Single changes in a nanobody against RecX

The target was the regulatory protein RecX from the Microgenomates group, or possibly one domain of it. The site was a patch of helices and adjoining loops in the N-terminal half of the sequence.

Target: MNSTHELLLVDAYRLLSRRPQSEKELRTKFQQYGYKKKIEDLLDNINYVVEQLKKEEYIDDKKFADWYVSQRQDFRPRSKRRLTVELTQKGISDEIIEIALEGYNEELVLKKLIEKKKEGYSTEELINYLLGQGFPYDLIKTVL

Starting binder, a 112-residue nanobody: EVQLVESGGGLVQAGGSLRLSCVASGITSLSPYMAWYRQPPGNERDWVATIFKGYPYYADSVKGRFTVSRDNAKNTLYLQMNSLEPEDTATYYCWDFYKNIWGQGTLVTVSS

In silico complex, binder last:
């Protein structure tokens, strides 16, 4: 392992110490860090370090997706559609996203968001807001 | 089945100390990537401390006052909390990255 690999690993450990990272998140941050540090052969060095982190199970997109969904269910309510978009932007595959959302109680999440927002909205305004957040119309009608 | 059980919470006066424990069952060893989080009343869950590859990391708000450690023979993660302040009042959770599991939490109340 050369000094370039060590620089990337130290940066990865700093990022991972605070929360999980997706592979795409980490690759993006390595590209930004590597440009700043003017690292030669940056792509090859990133690939090497990312593969070592995956081998050691310090990054895993399936575990990242499970963690990401569990946070949202408990603290920041989101529709399944919104979560899918966010996870896709993090580089998570459609298959992993589908599995991560299997246990997601979107009806309960919707009910919590409605309680938070219903004061100050007409029924039509609330429906439009919830549609804009990505909740399916049939589910909104069931809860309202 | 793997479970995490926190204990050691309670009522303590400002300036006091508590030691939290997180016991893992259903596994042969603790994960190398474990953390403590806390949820103050009415607020979101915040990161407190991590053990990652044997090294401790801390949120700025607890650095110098809290120490995270582990005892592999007992499958236990610890959080030593010193110089406690009322702002440390929260339910404290243990988290295992590899298994993506949380404990049930243990309440710490710091009175002024």
């Amino acid at each position: 392992m050369n000094s370039t690999h060590e620089l990337l690993l130290v940066d990865a450990y700093r990022l991972l110490s605070r929360r999980p990272q997706s592979e795409k998140e980490l690759r993006t941050k390595f590209q930004q860090y590597g440009y700043k540090k003017k690292i030669e052969d940056l792509l090859d060095n990133i690939n090497y370090v990312v593969e070592q982190l995956k081998k050691e199970e310090y990054i895993d997109d399936k575990k990242f997706a499970d963690w990401y969904v569990s946070q949202r269910q408990d603290f920041r309510p989101r529709s399944k559609r919104r979560l899918t978009v966010e996870l896709t932007q993090k580089g998570i595959s459609d298959e992993i996203i589908e599995i991560a959302l299997e246990g997601y109680n979107e009806e309960l999440v919707l009910k919590k968001l409605i309680e938070k927002k219903k004061e100050g909205y007409s029924t039509e305004e609330l429906i439009n807001y919830l549609l804009g957040q990505g909740f399916p119309y049939d589910l909104i009608k069931t809860v309202l | 089945e793997v479970q995490l059980v926190e204990s050691g919470g309670g009522l303590v006066q400002a300036g006091g100390s508590l030691r939290l424990s997180c016991v893992a069952s259903g596994i042969t060893s603790l994960s190398p990537y474990m953390a403590w989080y806390r949820q103050p009343p009415g607020n979101e869950r915040d990161w407190v401390a991590t053990i990652f590859k044997g090294y401790p990391y801390y949120a700025d708000s607890v650095k110098g006052r809290f120490t995270v450690s582990r005892d592999n023979a007992k499958n236990t993660l610890y959080l030593q909390m010193n110089s406690l302040e009322p702002e440390d009042t929260a339910t404290y959770y243990c988290w295992d990255f590899y298994k993506n599991i949380w404990g049930q939490g243990t309440l710490v109340t710091v009175s002024s």

Both chains are numbered sequentially, with no antibody scheme. Every structure and outcome here was a model's prediction, and none was measured in a laboratory. Each mutant carried one change and was compared with the parent, the best design up to that point.

1. The short version for Tyr57Arg was that predicted binding worsened. In the parent, this CDR2 tyrosine lay against the target's Ser17. With a long, charged arginine in place of the ring, the complex could not be modelled reliably, so no new contacts could be assessed.

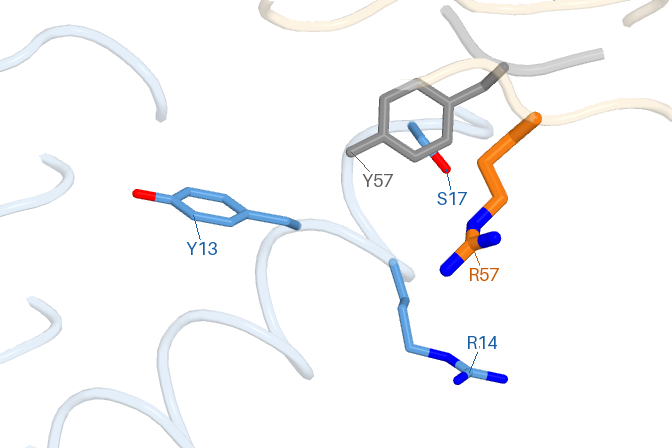
Tyr57Arg near the target's Tyr13, Arg14 and Ser17, with the old side chain gray, the new one orange and target residues blue. Dashes in these pictures mark polar contacts in a single prediction; some don't hold up in repeat predictions, and the text doesn't count them.

2. Tyr57Met was predicted to leave the binder holding the target less tightly. Methionine is flexible but uncharged, and it too left the binder's placement uncertain. Arginine's charge was therefore unlikely to be the whole problem beside the target's Ser17.

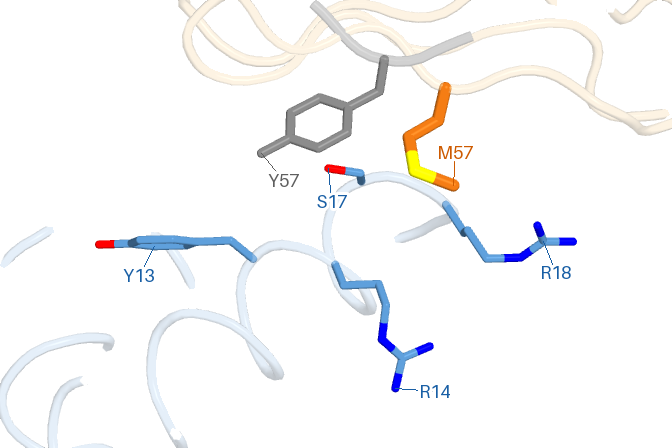
Tyr57Met with the target's Tyr13, Arg14, Ser17 and Arg18.

3. With Lys53Thr, the binder was expected to bind much as before. This CDR2 lysine had hydrogen-bonded to the target's Tyr13 and rested against Tyr13 and Tyr58. The shorter threonine kept only the Tyr58 contact, suggesting that the hydrogen bond and positive charge were dispensable in this parent.

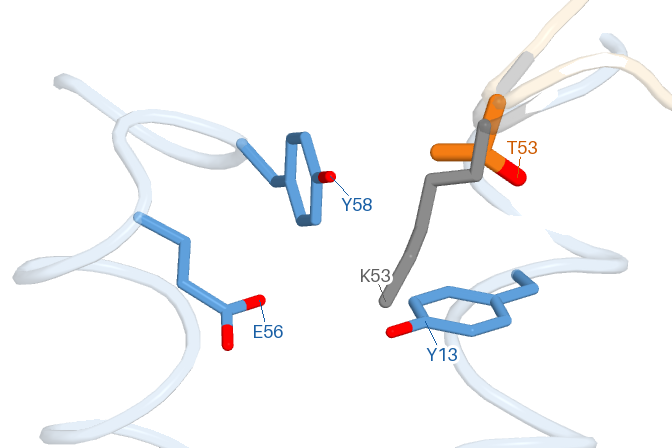
Lys53Thr beside the target's Tyr13, Glu56 and Tyr58.

4. Set against the parent, Thr50Asn was about equal in predicted binding. Thr50, in CDR2, had touched the target's Ser17 and hydrogen-bonded to its backbone, while asparagine bonded to the backbones of Ser17 and Arg18. The binder shifted, bringing its Pro32 against the target's Tyr58 and its Tyr33 against Arg19 and Pro20. Its framework lost contacts with the target's Phe75 and Arg18 and a salt bridge to Arg76, so gains and losses may have cancelled.

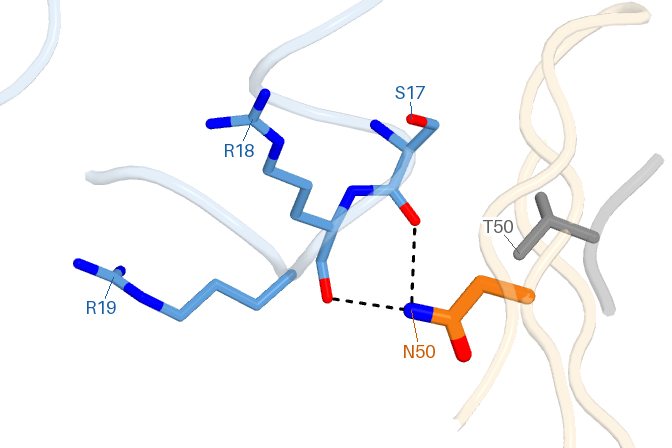
Thr50Asn with the target's Ser17, Arg18 and Arg19.

5. With Tyr57Trp in place, the binder was predicted to bind worse. The tyrosine's contact with the target's Ser17 gave way to an arrangement too uncertain to interpret. Evidently an aromatic ring alone was not enough, and the larger indole may have been hard to accommodate.

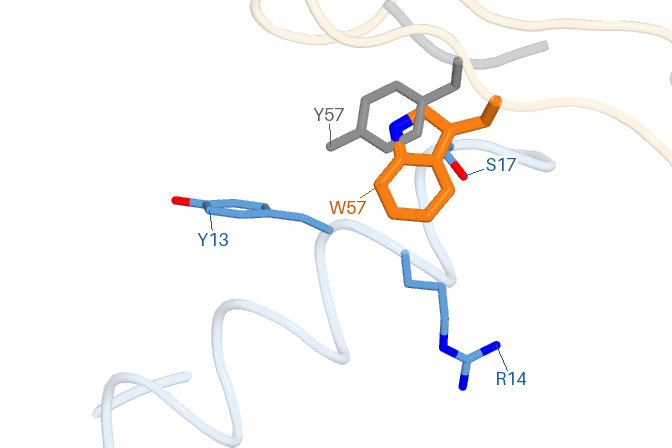
Tyr57Trp near the target's Tyr13, Arg14 and Ser17.

6. For Thr50Leu, the prediction in short was much worse binding. No dependable complex emerged. Leucine is bulkier than threonine and has no side-chain group to hydrogen-bond with the target's Ser17 backbone, as threonine and asparagine could, and either difference might have mattered.

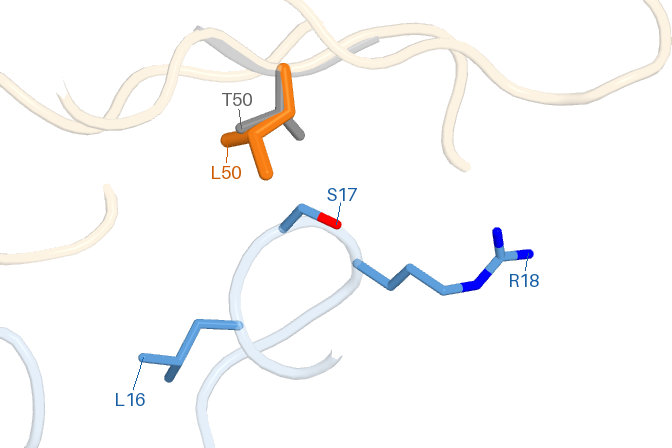
Thr50Leu, laid onto the parent's pose, with the target's Leu16, Ser17 and Arg18.

7. Phe52Val was predicted to make the binder hold the target more tightly, and this mutant became the parent. Valine kept the CDR2 phenylalanine's contacts with the target's Tyr13 and Tyr58, and its smaller size may have let the surrounding loops settle closer. The binder's Pro32 now met the target's Tyr58, its Tyr33 met Pro20, and its Tyr57 met Tyr13. Meanwhile the binder's Gln39 left the target's Phe75, Glu44 lost its salt bridge to Arg76, and Tyr98 left Tyr58.

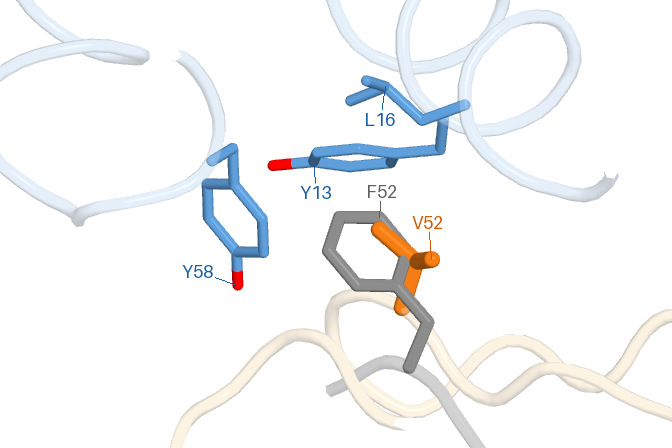
Phe52Val among the target's Tyr13, Leu16 and Tyr58.

8. With Tyr33Asp, the binder was expected to bind less avidly. This CDR1 tyrosine had hydrogen-bonded to the backbones of the target's Leu16 and Arg19 while lying against Leu16, Pro20 and Tyr58. The short aspartate reached only Tyr58, to which it hydrogen-bonded. The binder's Pro32, Tyr57 and Phe97 also lost contacts, and renewed framework contacts with the target's Phe75 and Arg76 apparently did not compensate.

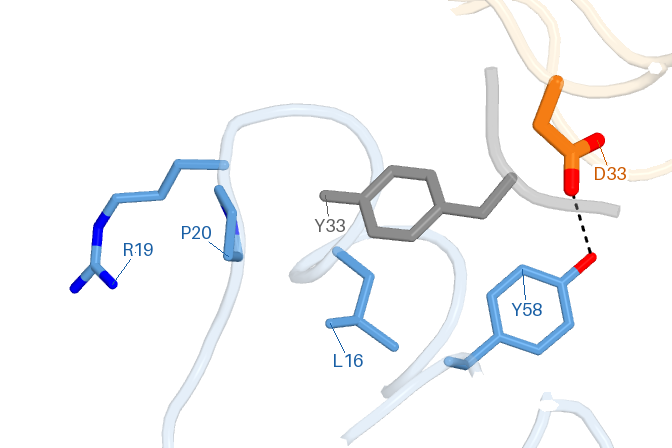
Tyr33Asp with the target's Leu16, Arg19, Pro20 and Tyr58.

9. Compared with the parent, Tyr33Lys was far inferior in predicted binding. The model could not place this mutant with any certainty. Lysine has length and can donate hydrogen bonds, but it presumably could not replace a rigid ring among the target's Leu16, Pro20 and Tyr58.

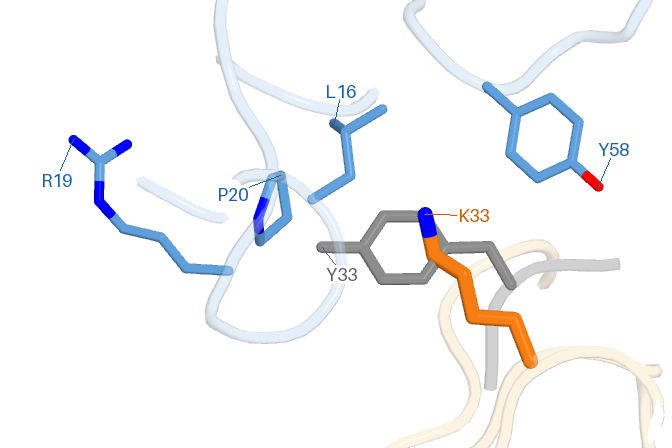
Tyr33Lys beside the target's Leu16, Arg19, Pro20 and Tyr58.

10. With Tyr57Asn in place, the binder was predicted to bind better, and the change was carried forward alongside Phe52Val. In this parent the tyrosine had touched the target's Tyr13, Arg14 and Ser17, whereas asparagine touched only Ser17. The binder's Val52 gained the target's Leu16 and Ser17, and its Tyr55 gained Arg14, although its Trp47 left Ser17 and its Lys53 lost a salt bridge to Glu56. A compact polar residue may have made room for its neighbours in a way that arginine, methionine and tryptophan, tried on the earlier parent, could not.

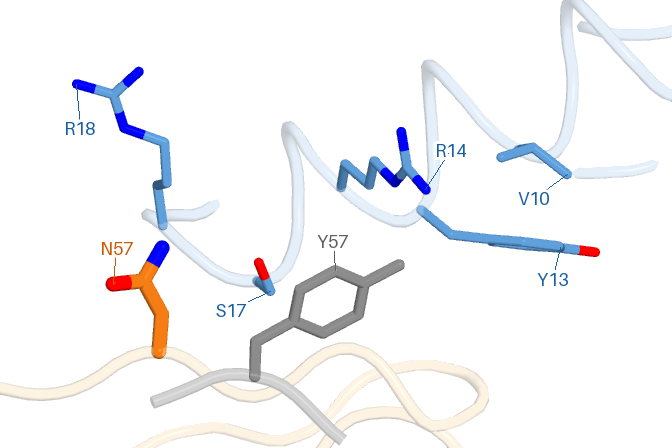
Tyr57Asn with the target's Val10, Tyr13, Arg14, Ser17 and Arg18.

11. The short version for Tyr33Phe was that predicted binding weakened. The ring still lay against the target's Leu16 and Pro20, but the hydrogen bonds to the Leu16 and Arg19 backbones disappeared, as did the Tyr58 contact. Since only the hydroxyl had been removed, this was the clearest evidence that it mattered.

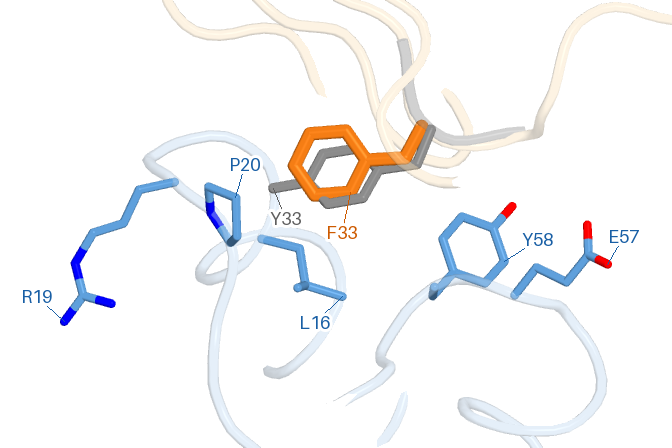
Tyr33Phe near the target's Leu16, Arg19, Pro20, Glu57 and Tyr58.

12. Tyr33Trp was predicted to loosen the binder's hold greatly. Tryptophan touched the target's Leu16, Arg19 and Pro20 but lost tyrosine's backbone hydrogen bonds and its Tyr58 contact. The binder's Phe97 also left the target's Ile59, hinting that the larger ring disturbed the neighbouring CDR3.

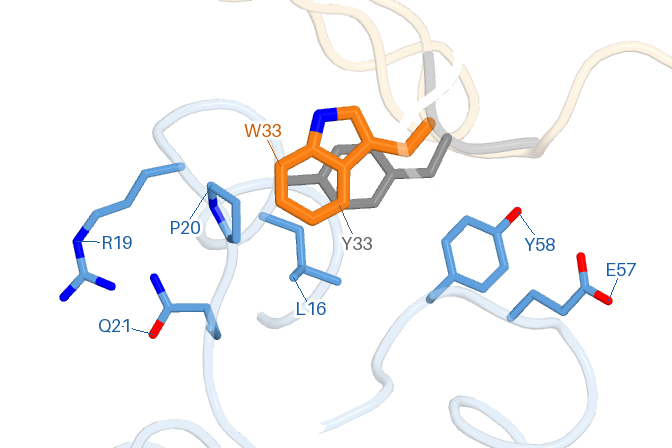
Tyr33Trp with the target's Leu16, Arg19, Pro20, Gln21, Glu57 and Tyr58.

13. With Tyr33Arg, the binder was expected to bind less avidly. Arginine kept a hydrogen bond to the target's Leu16 backbone and touched Arg19 and Pro20, but lacked the bond to Arg19 and the packing against Leu16 and Tyr58. In CDR3, Phe97 traded the target's Ile59 for Trp67, which the binder's Trp95 no longer touched. Tyrosine seemed to combine shape and hydrogen bonding as none of its replacements did.

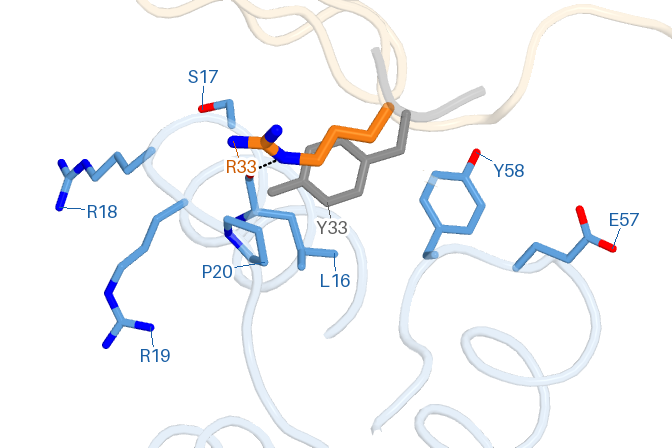
Tyr33Arg beside the target's Leu16, Ser17, Arg18, Arg19, Pro20, Glu57 and Tyr58.

14. Set against the parent, Lys53Met was far inferior in predicted binding. Lysine had rested against the target's Tyr13 and Tyr58, and the mutant yielded no trustworthy complex. Because threonine had been tolerated in an earlier parent, the position may have needed polarity more than charge, though the contacts did not settle this.

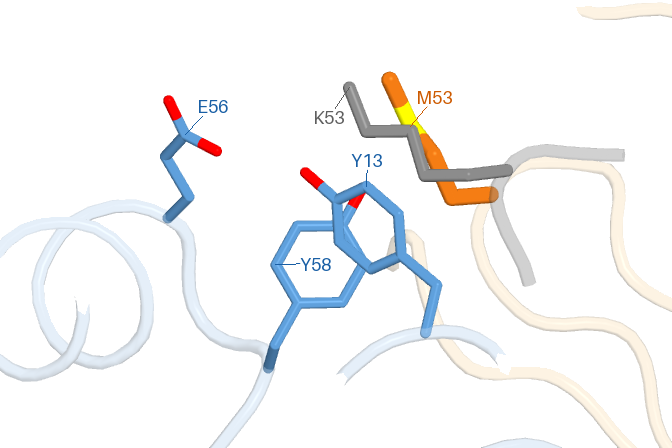
Lys53Met with the target's Tyr13, Glu56 and Tyr58.

15. With Thr50Phe in place, the binder was predicted to bind worse. Threonine now touched only the target's Ser17, while phenylalanine spread across Ser17, Arg18, Arg19 and Pro20, and the binder's Tyr55 lost the target's Arg14. Broader contact was not better here. Taken with the leucine result, this suggested that the target's backbone at this spot suited a small polar neighbour.

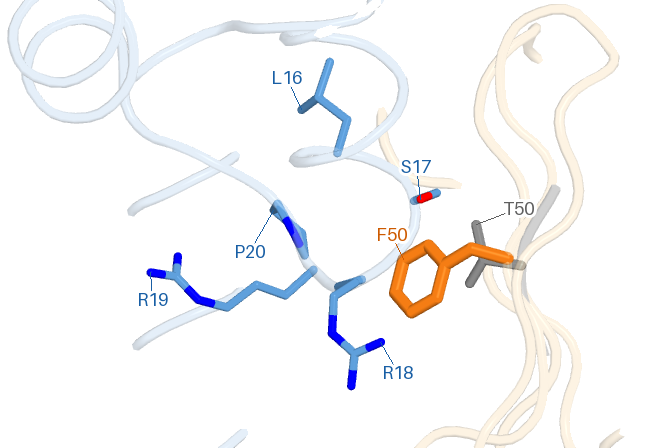
Thr50Phe near the target's Leu16, Ser17, Arg18, Arg19 and Pro20.

16. For Asn100Gly, the prediction in short was better binding, and this mutant became the parent. The CDR3 asparagine had only grazed the target's Lys63 and Asp66, and glycine made no lasting contact. The contacts did not explain the gain, although glycine might have eased the loop's backbone conformation.

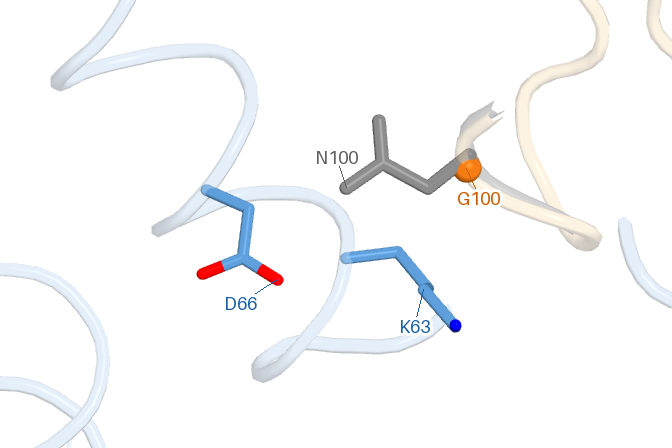
Asn100Gly with the target's Lys63 and Asp66.

17. Pro32Asn was predicted to leave the binder holding the target about as tightly, and it was not kept. Asparagine preserved this CDR1 proline's contact with the target's Tyr58 and added a hydrogen bond to the Glu56 backbone. That bond may have been offset by the loss of proline's rigidity.

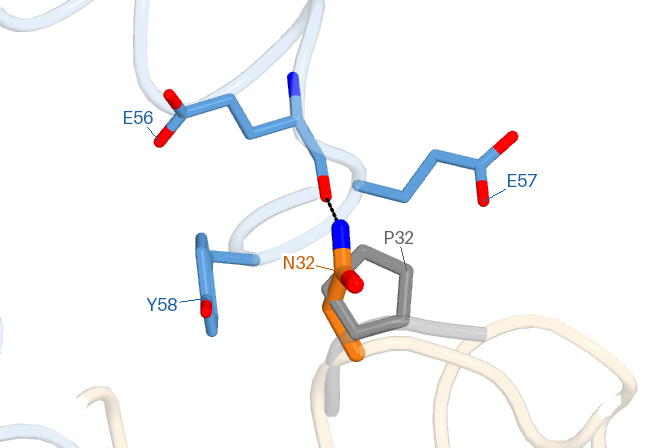
Pro32Asn beside the target's Glu56, Glu57 and Tyr58.

18. With Phe97Glu, the binder was expected to bind far less avidly. This CDR3 phenylalanine had nestled among the target's Pro20, Tyr58, Ile59, Asp60 and Lys63, and the mutant could not be placed reliably. Putting a carboxylate against nonpolar surface and near Asp60 was presumably costly, despite the nearby lysine.

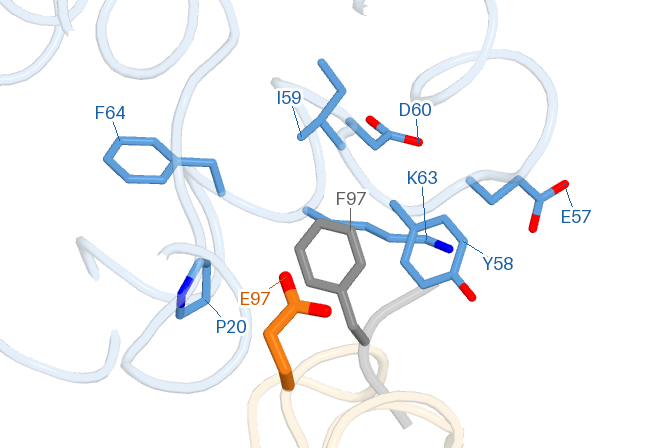
Phe97Glu among the target's Pro20, Glu57, Tyr58, Ile59, Asp60, Lys63 and Phe64.

The best design overall was Phe52Val + Tyr57Asn + Asn100Gly. Its interface was modelled with confidence, and it was predicted to bind far better than the starting nanobody.

Final binder: EVQLVESGGGLVQAGGSLRLSCVASGITSLSPYMAWYRQPPGNERDWVATIVKGYPNYADSVKGRFTVSRDNAKNTLYLQMNSLEPEDTATYYCWDFYKGIWGQGTLVTVSS

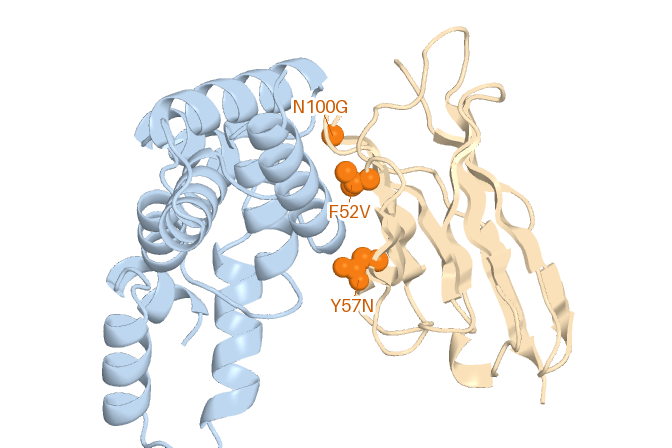
The whole final complex, with the target pale blue, the binder pale orange and the side chains that differ from the start as orange spheres.

For this target, the predictions favored an aromatic core on the binder. Tyr33 supplied a ring against the target's Leu16, Pro20 and Tyr58 and a hydroxyl for the Leu16 and Arg19 backbones, and Phe97 covered Pro20, Tyr58 and Ile59. The binder's Trp95 and Tyr37 engaged the target's Trp67, its Tyr55 lay along Val10, Tyr13 and Arg14, and its Tyr98 met Glu57, Asp60 and Lys63, though none of these binder positions was varied.

Around that core, the predictions mostly favored small side chains: valine at binder position 52 against the target's Tyr13 and Tyr58, asparagine at 57 and threonine or asparagine at 50 beside Ser17, and glycine at 100. Position 53 accepted lysine or threonine, and position 32 proline or asparagine. The predictions argued against replacing Tyr33, and against glutamate at 97, large hydrophobic residues at 50, methionine at 53, and long or bulky side chains at 57.